A nonpolar patch on a protein surface poses an awkward chemical problem: a binder has to cover the greasy side chains without stranding their polar neighbours away from water. The site here, on a fervidolysin-like N-terminal prodomain-containing protein from unclassified Zetaproteobacteria, had that mixed character, with leucine, isoleucine, methionine and phenylalanine lying among glutamine, glutamate and arginine. Every structure and binding effect described here was predicted by computer, not measured.

The target sequence was: MLSAGTSGKQFEANQLLVQFSADIPATKARAAIIAQGGRVVREIKAMQVYHVLLPVGNSLMDELERYRRIRGVIFAEASYRRPVRNSNVRE

The starting binder, a nanobody, was: DVQLVESGGGLVQPGGSLRLSCAASESISSRGYMAWYRQGPGEQRELVAVIIGLDNTYYADSVKGRFTISRDNAKNMVYLLMSNLRPEDTAVYYCNRLFGSPWGQGTQVTVSS

This is the structural model for those sequences.
């Protein structure tokens, strides 16, 4: 896992989107996210979609696997943008 | 590294229809979250519709029943079919990944009698 530097992937590298099944109450969905250490920063209540900020230092892929195993999660996907290869990127 | 190009806007009378198109310069995940937003004069950009996968959709209350979001993953296209348009639908419309950036130029929709 590359964790070099704080915010080394300044984009959304430590964020994900997660959707819960419609039959999971919003209170339970939020509680499950909090139990994983995530912080909800945006949501679409009608779809039970949550934009989650992950703890610094955690592997994004490990977090995705963890979220995908939460009861009632039907989709989870990274919410990040890779730096372009252009000179506008600090390498 | 994805550029999003919106098109299909125009001037239309109330009650009319338009289909907006969103072309991506690179493949967009067929299971990813795609969305349409709009920004009216002097307003903040607001979420209009979301599609997850092929048929899991959400619509803002103001457009529900009138707008339909869809996608064609083979063409890397996302569409917004707008019908029964009202003057309050006047805005620049943008597509993006849900909560994503950066933004394209958008496509202007103007509904005026």
């Amino acid at each position: 896992m590359l964790s070099a530097g704080t915010s080394g992937k300044q984009f959304e590298a430590n964020q994900l989107l997660v959707q819960f099944s419609a039959d999971i109450p919003a209170t339970k969905a939020r509680a499950a996210i909090i139990a994983q250490g995530g912080r909800v920063v945006r949501e679409i209540k009608a779809m039970q979609v949550y934009h989650v900020l992950l703890p610094v230092g955690n592997s994004l892929m490990d977090e995705l696997e963890r979220y995908r195993r939460i009861r009632g999660v039907i989709f989870a996907e990274a919410s990040y943008r890779r730096p372009v290869r252009n000179s506008n990127v600090r390498e | 590294d994805v550029q999003l190009v919106e098109s299909g806007g125009g001037l239309v009378q109330p009650g009319g229809s338009l289909r907006l198109s969103c072309a991506a310069s690179e493949s967009i995940s067929s299971r990813g979250y795609m969305a349409w937003y709009r920004q009216g004069p002097g307003e903040q950009r607001e979420l209009v519709a979301v599609i997850i996968g092929l048929d899991n959709t959400y619509y803002a209350d103001s457009v529900k029943g009138r707008f339909t979001i869809s996608r064609d993953n083979a063409k890397n296209m996302v569409y917004l079919l707008m019908s029964n348009l009202r003057p309050e639908d006047t805005a620049v419309y943008y597509c993006n990944r849900l909560f994503g950036s950066p933004w394209g130029q958008g496509t202007q929709v103007t509904v005026s009698s």

Residues are numbered sequentially along each chain, not by an antibody scheme. The nanobody met the target mainly through its three binding loops, CDR1, CDR2 and CDR3. Each design was built on, and compared with, the best one so far, called the baseline.

The first design mutated the binder's Tyr33 to Arg in CDR1, Tyr58 to Arg in CDR2 and Leu98 to Phe in CDR3. On the target, Tyr33 had rested against Leu17, Tyr58 against Ala46 and Met47, and Leu98 against Ile44. The design scored far below the baseline, and the binder could not be placed reliably. Bringing charges onto nonpolar surface was a plausible cause, though the mutations could not be judged separately.

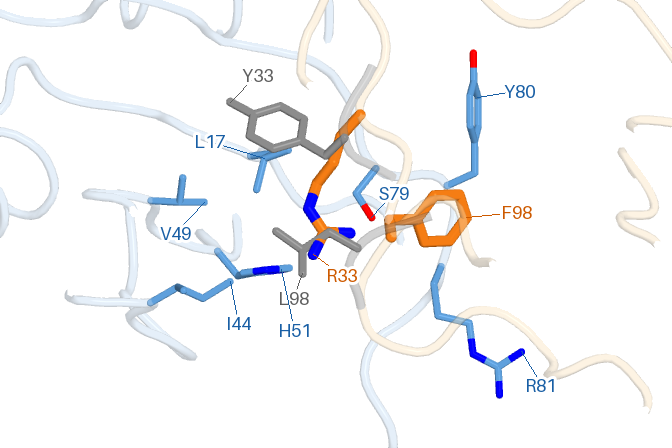
Tyr33 to Arg and Leu98 to Phe near the target's Leu17, Ile44 and Val49, with old side chains gray, new ones orange and target residues blue. These views use one predicted model apiece and draw its polar contacts as dashes; a bond that most other predictions lack is treated as absent in the text.

Next came Ile52 to Thr in CDR2, with Ser101 to Leu and Pro102 to His in CDR3. Only Ile52 had made steady contact, with the target's Met47 and Phe75. This combination came out behind in the prediction, again without a dependable pose. A hydroxyl may have been unwelcome beside those greasy residues, but the CDR3 mutations could also have contributed.

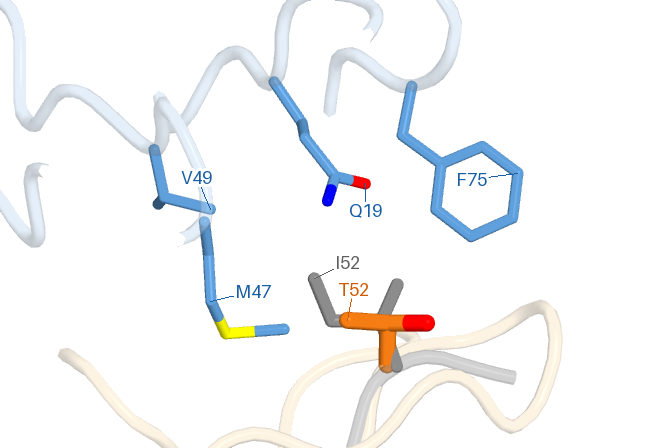
Ile52 to Thr, laid onto the earlier design's pose, with the target's Gln19, Met47, Val49 and Phe75.

Another design combined Tyr33 to Phe, Asn56 to Ser in CDR2 and Phe99 to Trp in CDR3. Besides Tyr33's contact with the target's Leu17, Asn56 had hydrogen-bonded to its Gln19, and Phe99 had lain against its Leu17, Arg42, Ile44 and His51. The predicted effect was large and positive, and this became the baseline.

Phe33 now touched the target's Leu17, Val18, Gln19, Val49, Phe75 and Glu77, and its backbone hydrogen-bonded to Glu77. Ser56 kept the bond to Gln19, while the broader ring of Trp99 added the target's Glu43 and Val49. The binder's Ile52 also reached Gln19, and its framework Leu47 left the target's Ile44. Fuller burial of the aromatic rings was a likely benefit, although this design alone could not apportion the credit.

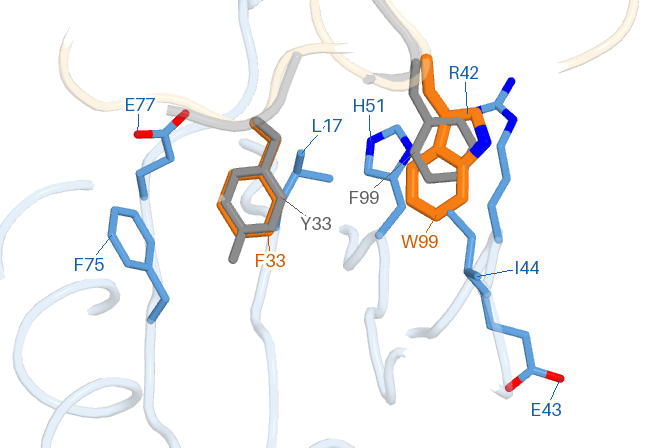
Phe99 to Trp and Tyr33 to Phe among the target's Leu17, Arg42, Ile44, His51, Phe75 and Glu77.

Ile52, now nestled against the target's Gln19, Met47 and Phe75, was then mutated to Phe. By the score, the result was inferior. The pose shifted: Phe52 lost Phe75, the binder's Phe33 stopped packing against Glu77, and Ser56 lost its bond to Gln19. New contacts, from the binder's Arg31 to the target's Phe75 and from its Pro102 to the target's Arg82, evidently did not compensate. The ring was probably too bulky for the space.

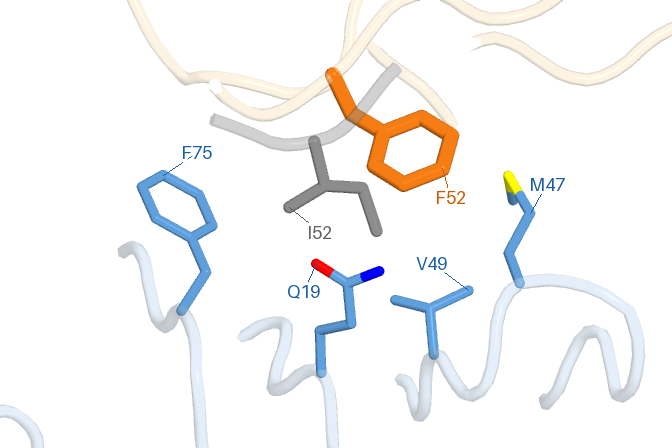
Ile52 to Phe beside the target's Gln19, Met47, Val49 and Phe75.

Leu98 to Val shortened the side chain that leaned on the target's Ile44. This design scored below the baseline. Val98 only grazed Ile44 and Leu17, suggesting that leucine's extra reach was needed to close the gap.

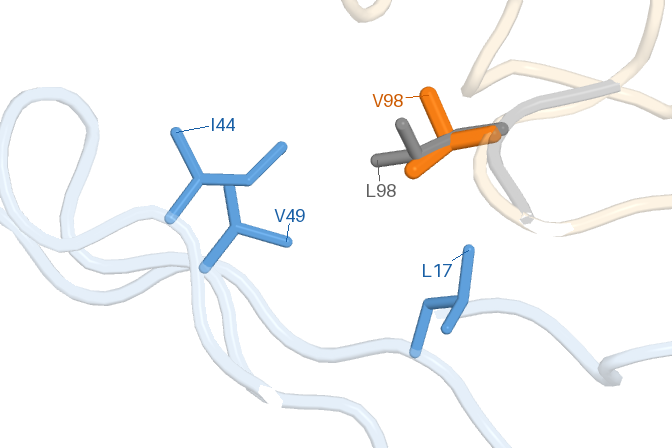
Leu98 to Val with the target's Leu17, Ile44 and Val49.

Phe33 to Tyr restored the original residue where the ring sat among the target's Leu17, Val18, Gln19, Val49, Phe75 and Glu77. The design came out far behind in the prediction. Tyr33 formed a hydrogen bond to the backbone of Phe75, but lost Val18, Gln19 and the backbone bond to Glu77. This reversal isolated position 33 as an important part of the earlier gain. The hydroxyl probably kept the ring from seating fully, and a buried hydrogen bond does not always repay the cost of leaving water.

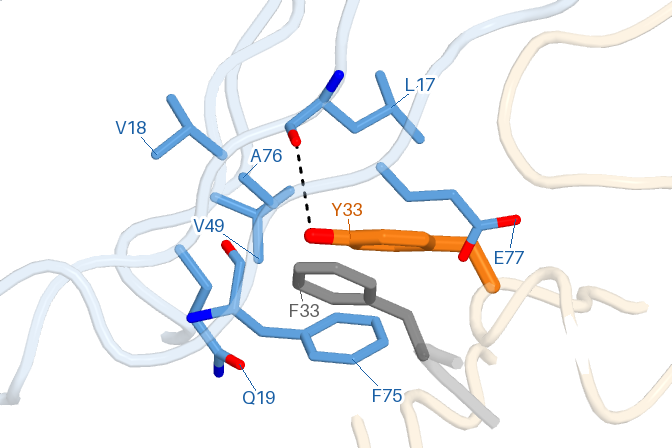
Phe33 to Tyr amid the target's Leu17, Val18, Gln19, Val49, Phe75 and Glu77.

Next door in CDR1, Gly32, which had only brushed the target's Glu77, was mutated to Pro. The design was superior by the score and became the baseline. Pro32 lay against the target's Phe75 and Glu77, while the binder's Phe33 gained Ala76 and its Ile52 gained Val49. Proline supplies nonpolar surface and restricts the backbone, so it may have both filled a gap and steadied the loop.

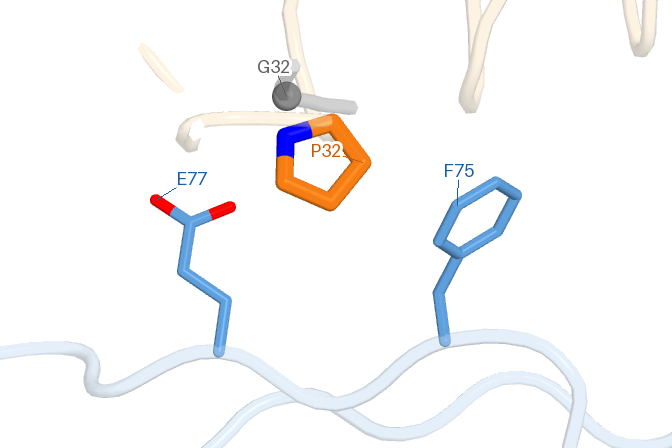
Gly32 to Pro next to the target's Phe75 and Glu77.

Ser101 to Glu put a negative charge where the binder had made glancing contact with the target's Arg81. The predicted effect was neutral, so serine stayed. Glu101 did form a salt bridge with the target's Arg82, but exposed ion pairs often gain little because water already solvates both partners well.

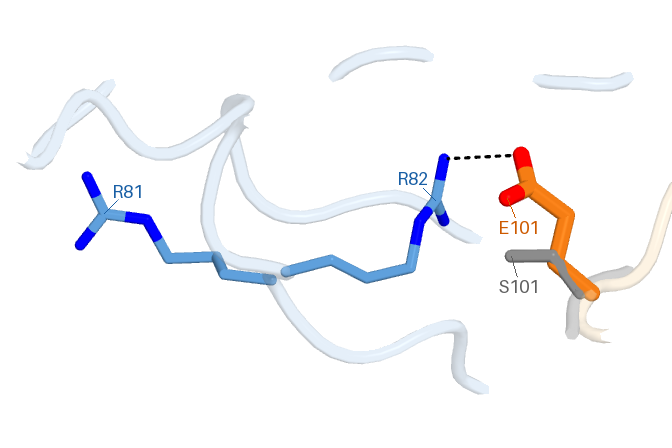
Ser101 to Glu near the target's Arg81 and Arg82.

Phe33 to Leu, Leu98 to Asn and Ser101 to His were then made together. Phe33 had occupied its niche between the target's Leu17 and Phe75, Leu98 had been touching its Ile44 and Val49, and Ser101 had skimmed its Arg81. The design was far inferior by the score, and its placement was uncertain. Removing the ring and making position 98 polar could each have eroded the nonpolar interface.

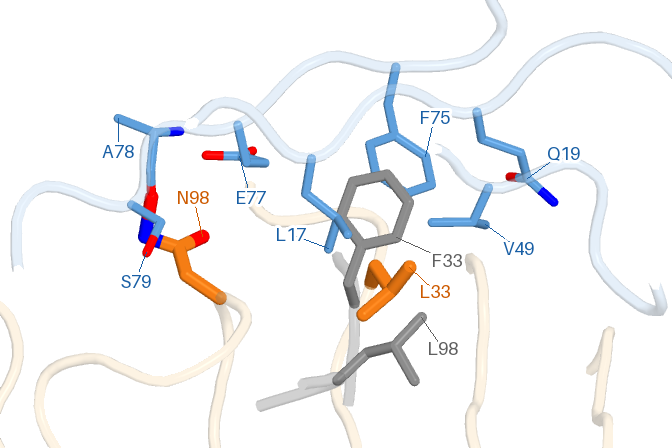
Phe33 to Leu and Leu98 to Asn with the target's Leu17, Gln19, Val49, Phe75 and Glu77.

In CDR1, Ser30 had scarcely reached the target's Glu77 and was mutated to Asn. The design scored level with the baseline and was not kept. Asn30 was just as loosely engaged, as might be expected at the edge of an interface.

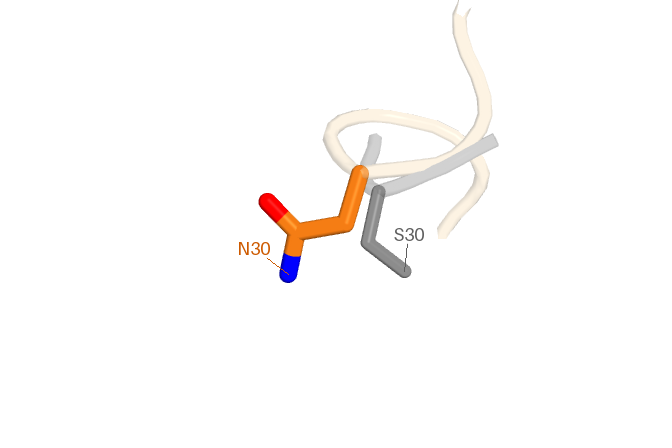
Ser30 to Asn, with no target residue close enough to be drawn.

Arg31 to Asn replaced a CDR1 residue that lay along the target's Glu77 and formed a salt bridge with it. The prediction came out about even, and arginine was retained. Asn31 only skirted the target's Glu77 and Ala78. The binder's Phe33 lost Ala76 and its backbone bond to Glu77, while Ser101 gained the target's Arg82. The contacts did not explain why these losses cost so little.

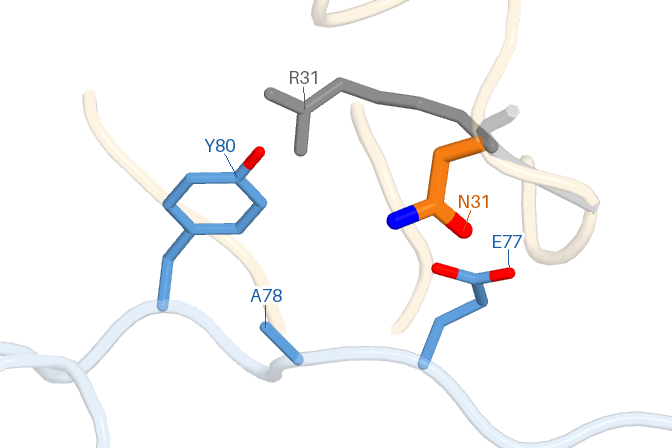
Arg31 to Asn near the target's Glu77, Ala78 and Tyr80.

Ile52 to Thr was next tried alone, at a position then touching the target's Gln19, Met47, Val49 and Phe75. Its predicted effect was negative. Thr52 kept only faint contact with Gln19 and Met47. Although the binder's Leu54 picked up Phe75, its Phe33 lost Val18 and Ala76, and Ser56 lost the bond to Gln19. A polar group seemed poorly suited to this largely nonpolar spot.

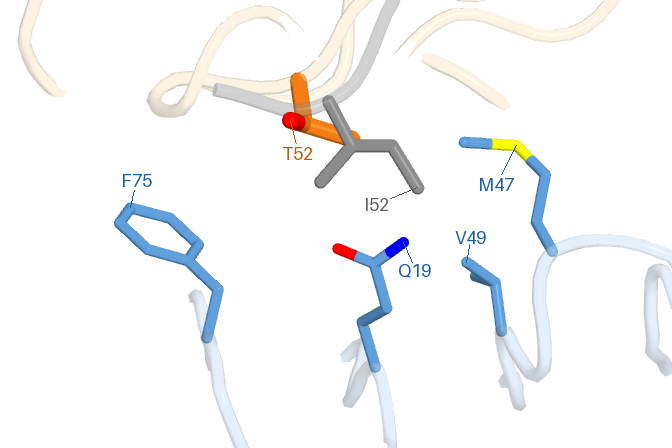
Ile52 to Thr facing the target's Gln19, Met47, Val49 and Phe75.

The following design carried Ser56 to Asn, Gly100 to Ala and Ser101 to Glu. Ser56 had hydrogen-bonded to the target's Gln19, Gly100 in CDR3 had no steady partner, and Ser101 had brushed the target's Arg81. It scored below the baseline. Asn56 made no hydrogen bond, merely grazing the target's Gln19 and Met47, and the binder's Ile52 lost Val49. Ala100 stayed clear of the target, and Glu101 lightly met its Arg81 and Val84. The missing bond may have mattered, but asparagine had made it in the starting design, and alanine could have strained CDR3.

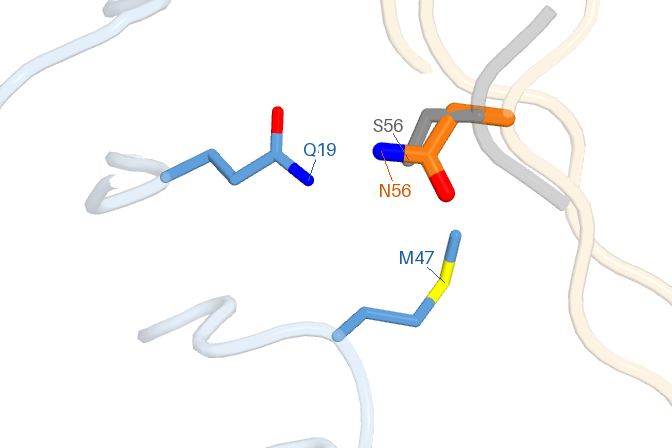
Ser56 to Asn beside the target's Gln19 and Met47.

Within CDR2, Gly53 to Ala, Ser56 to Ala and Thr57 to Tyr were combined. Gly53 had lightly touched the target's Phe75 and Thr57 its Met47, while Ser56 bonded to its Gln19. The predicted effect was strongly negative, and no trustworthy pose emerged. Alanine had no hydroxyl to offer Gln19, and added bulk on either side may have distorted the loop.

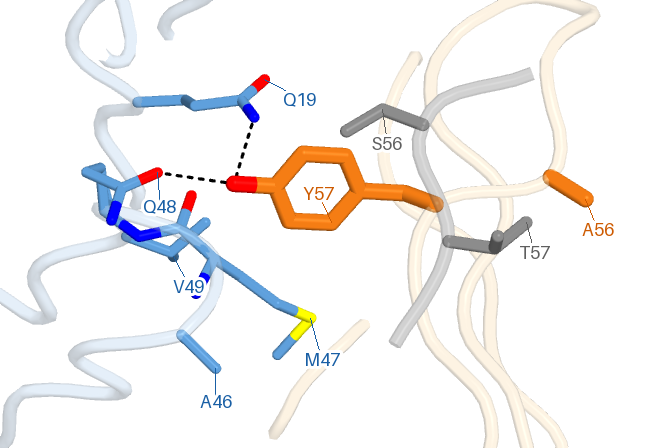
Thr57 to Tyr and Ser56 to Ala near the target's Gln19, Ala46, Met47 and Val49.

Ser30 to Asp introduced a charge at the position just within reach of the target's Glu77. The design was equivalent by the score, leaving the baseline unchanged. Asp30 remained marginal, probably too far out in water for the like charges to repel much.

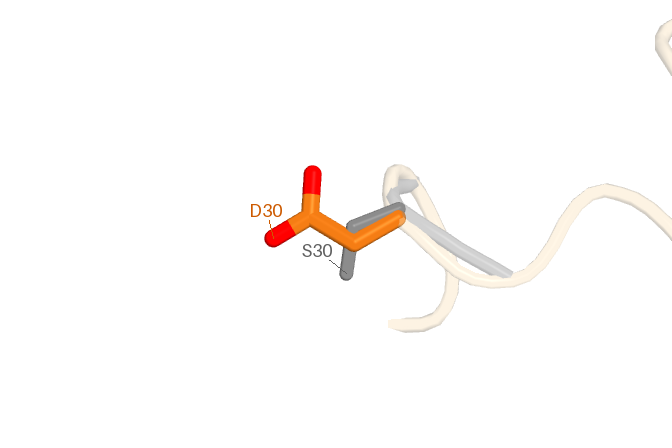
Ser30 to Asp, with no target residue near enough to appear.

Ile52 to Val trimmed a carbon from the side chain touching the target's Gln19, Met47, Val49 and Phe75. This design came out ahead in the prediction and became the baseline. Val52 gave up Val49 and kept the rest, so the contacts alone did not explain the gain. Valine is close to threonine in shape but lacks the hydroxyl, and is much smaller than phenylalanine, which suggested a tight space suited to a compact nonpolar group.

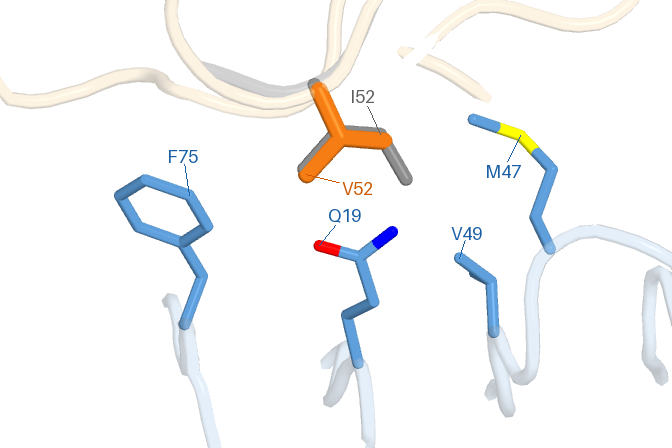
Ile52 to Val with the target's Gln19, Met47, Val49 and Phe75.

Ser101 to Glu was repeated on this baseline, where serine still skimmed the target's Arg81. It scored about the same and was set aside. Glu101 grazed the target's Arg81 and Arg82 without a salt bridge, and the binder's Pro102 settled against Arg82. These peripheral contacts apparently counted for little.

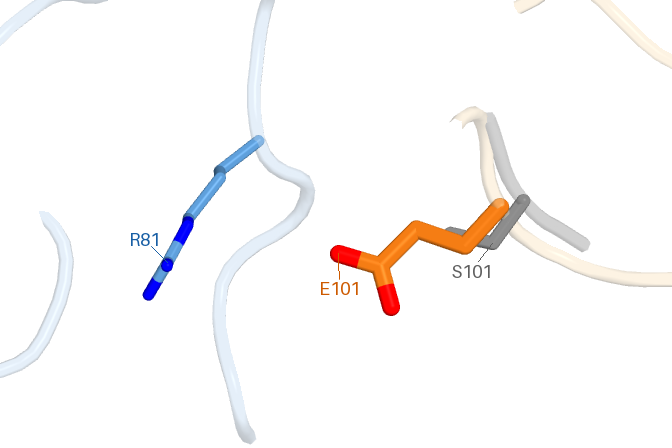
Ser101 to Glu near the target's Arg81.

Ile28 to Leu and Arg31 to Phe, both in CDR1, were then combined with Ser101 to Glu. Ile28 had no steady partner, Arg31 had its salt bridge with the target's Glu77, and Ser101 had faint contact with its Arg81. The design came out even in the prediction and was not adopted. Phe31 still lay against Glu77, while Leu28 and Glu101 made no lasting contact. As with Asn31, the salt bridge appeared dispensable.

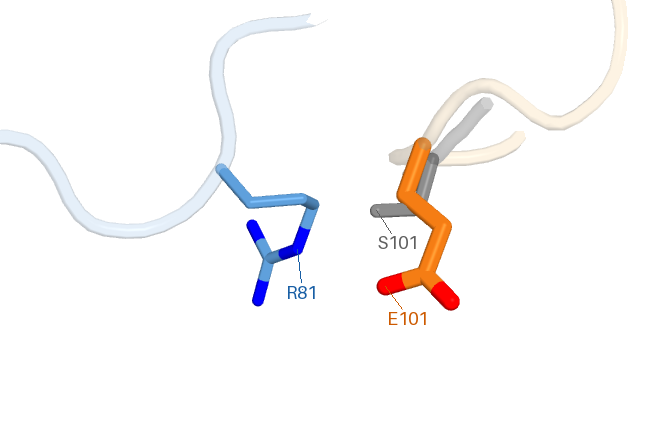
Ser101 to Glu, from the combined design, with the target's Arg81.

The best design overall carried Gly32 to Pro, Tyr33 to Phe, Ile52 to Val, Asn56 to Ser and Phe99 to Trp. It scored far above the start, and its interface was predicted with confidence.

Its sequence was: DVQLVESGGGLVQPGGSLRLSCAASESISSRPFMAWYRQGPGEQRELVAVIVGLDSTYYADSVKGRFTISRDNAKNMVYLLMSNLRPEDTAVYYCNRLWGSPWGQGTQVTVSS

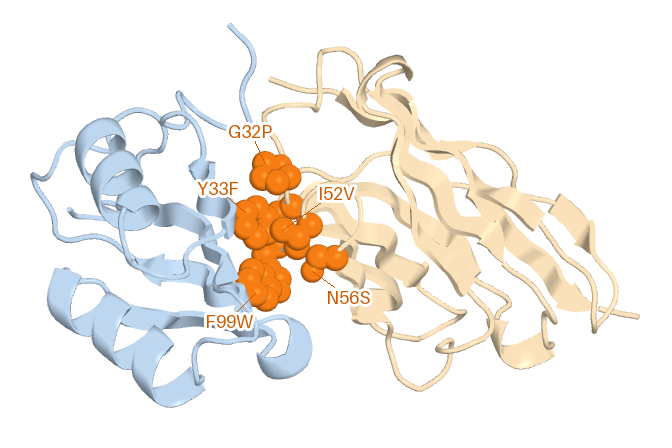
The whole final complex, with the target pale blue, the binder pale orange and side chains that differ from the start as orange spheres.

For this target, the predictions favored close-fitting nonpolar side chains at the centre of the interface. The clearest preference was for phenylalanine at binder position 33, among the target's Leu17, Val49 and Phe75, with proline at 32 against Phe75 and Glu77. Position 52 did best with a small nonpolar valine beside the target's Met47 and Phe75, and position 98 with a leucine long enough to reach its Ile44. Trp99 covered the target's surface from Leu17 to His51, Ser56 bonded to its Gln19, and Val50 and Tyr58 covered its Met47, although none of these was tested alone.

The predictions disfavored a hydroxyl at 33 or 52, a bulky ring at 52 and a shorter side chain at 98, and designs that altered several main contacts toward charged or polar residues fared poorly. The mutations tried at binder positions 30, 31 and 101 suggested a tolerant rim, where making or breaking a salt bridge had little effect on predicted binding.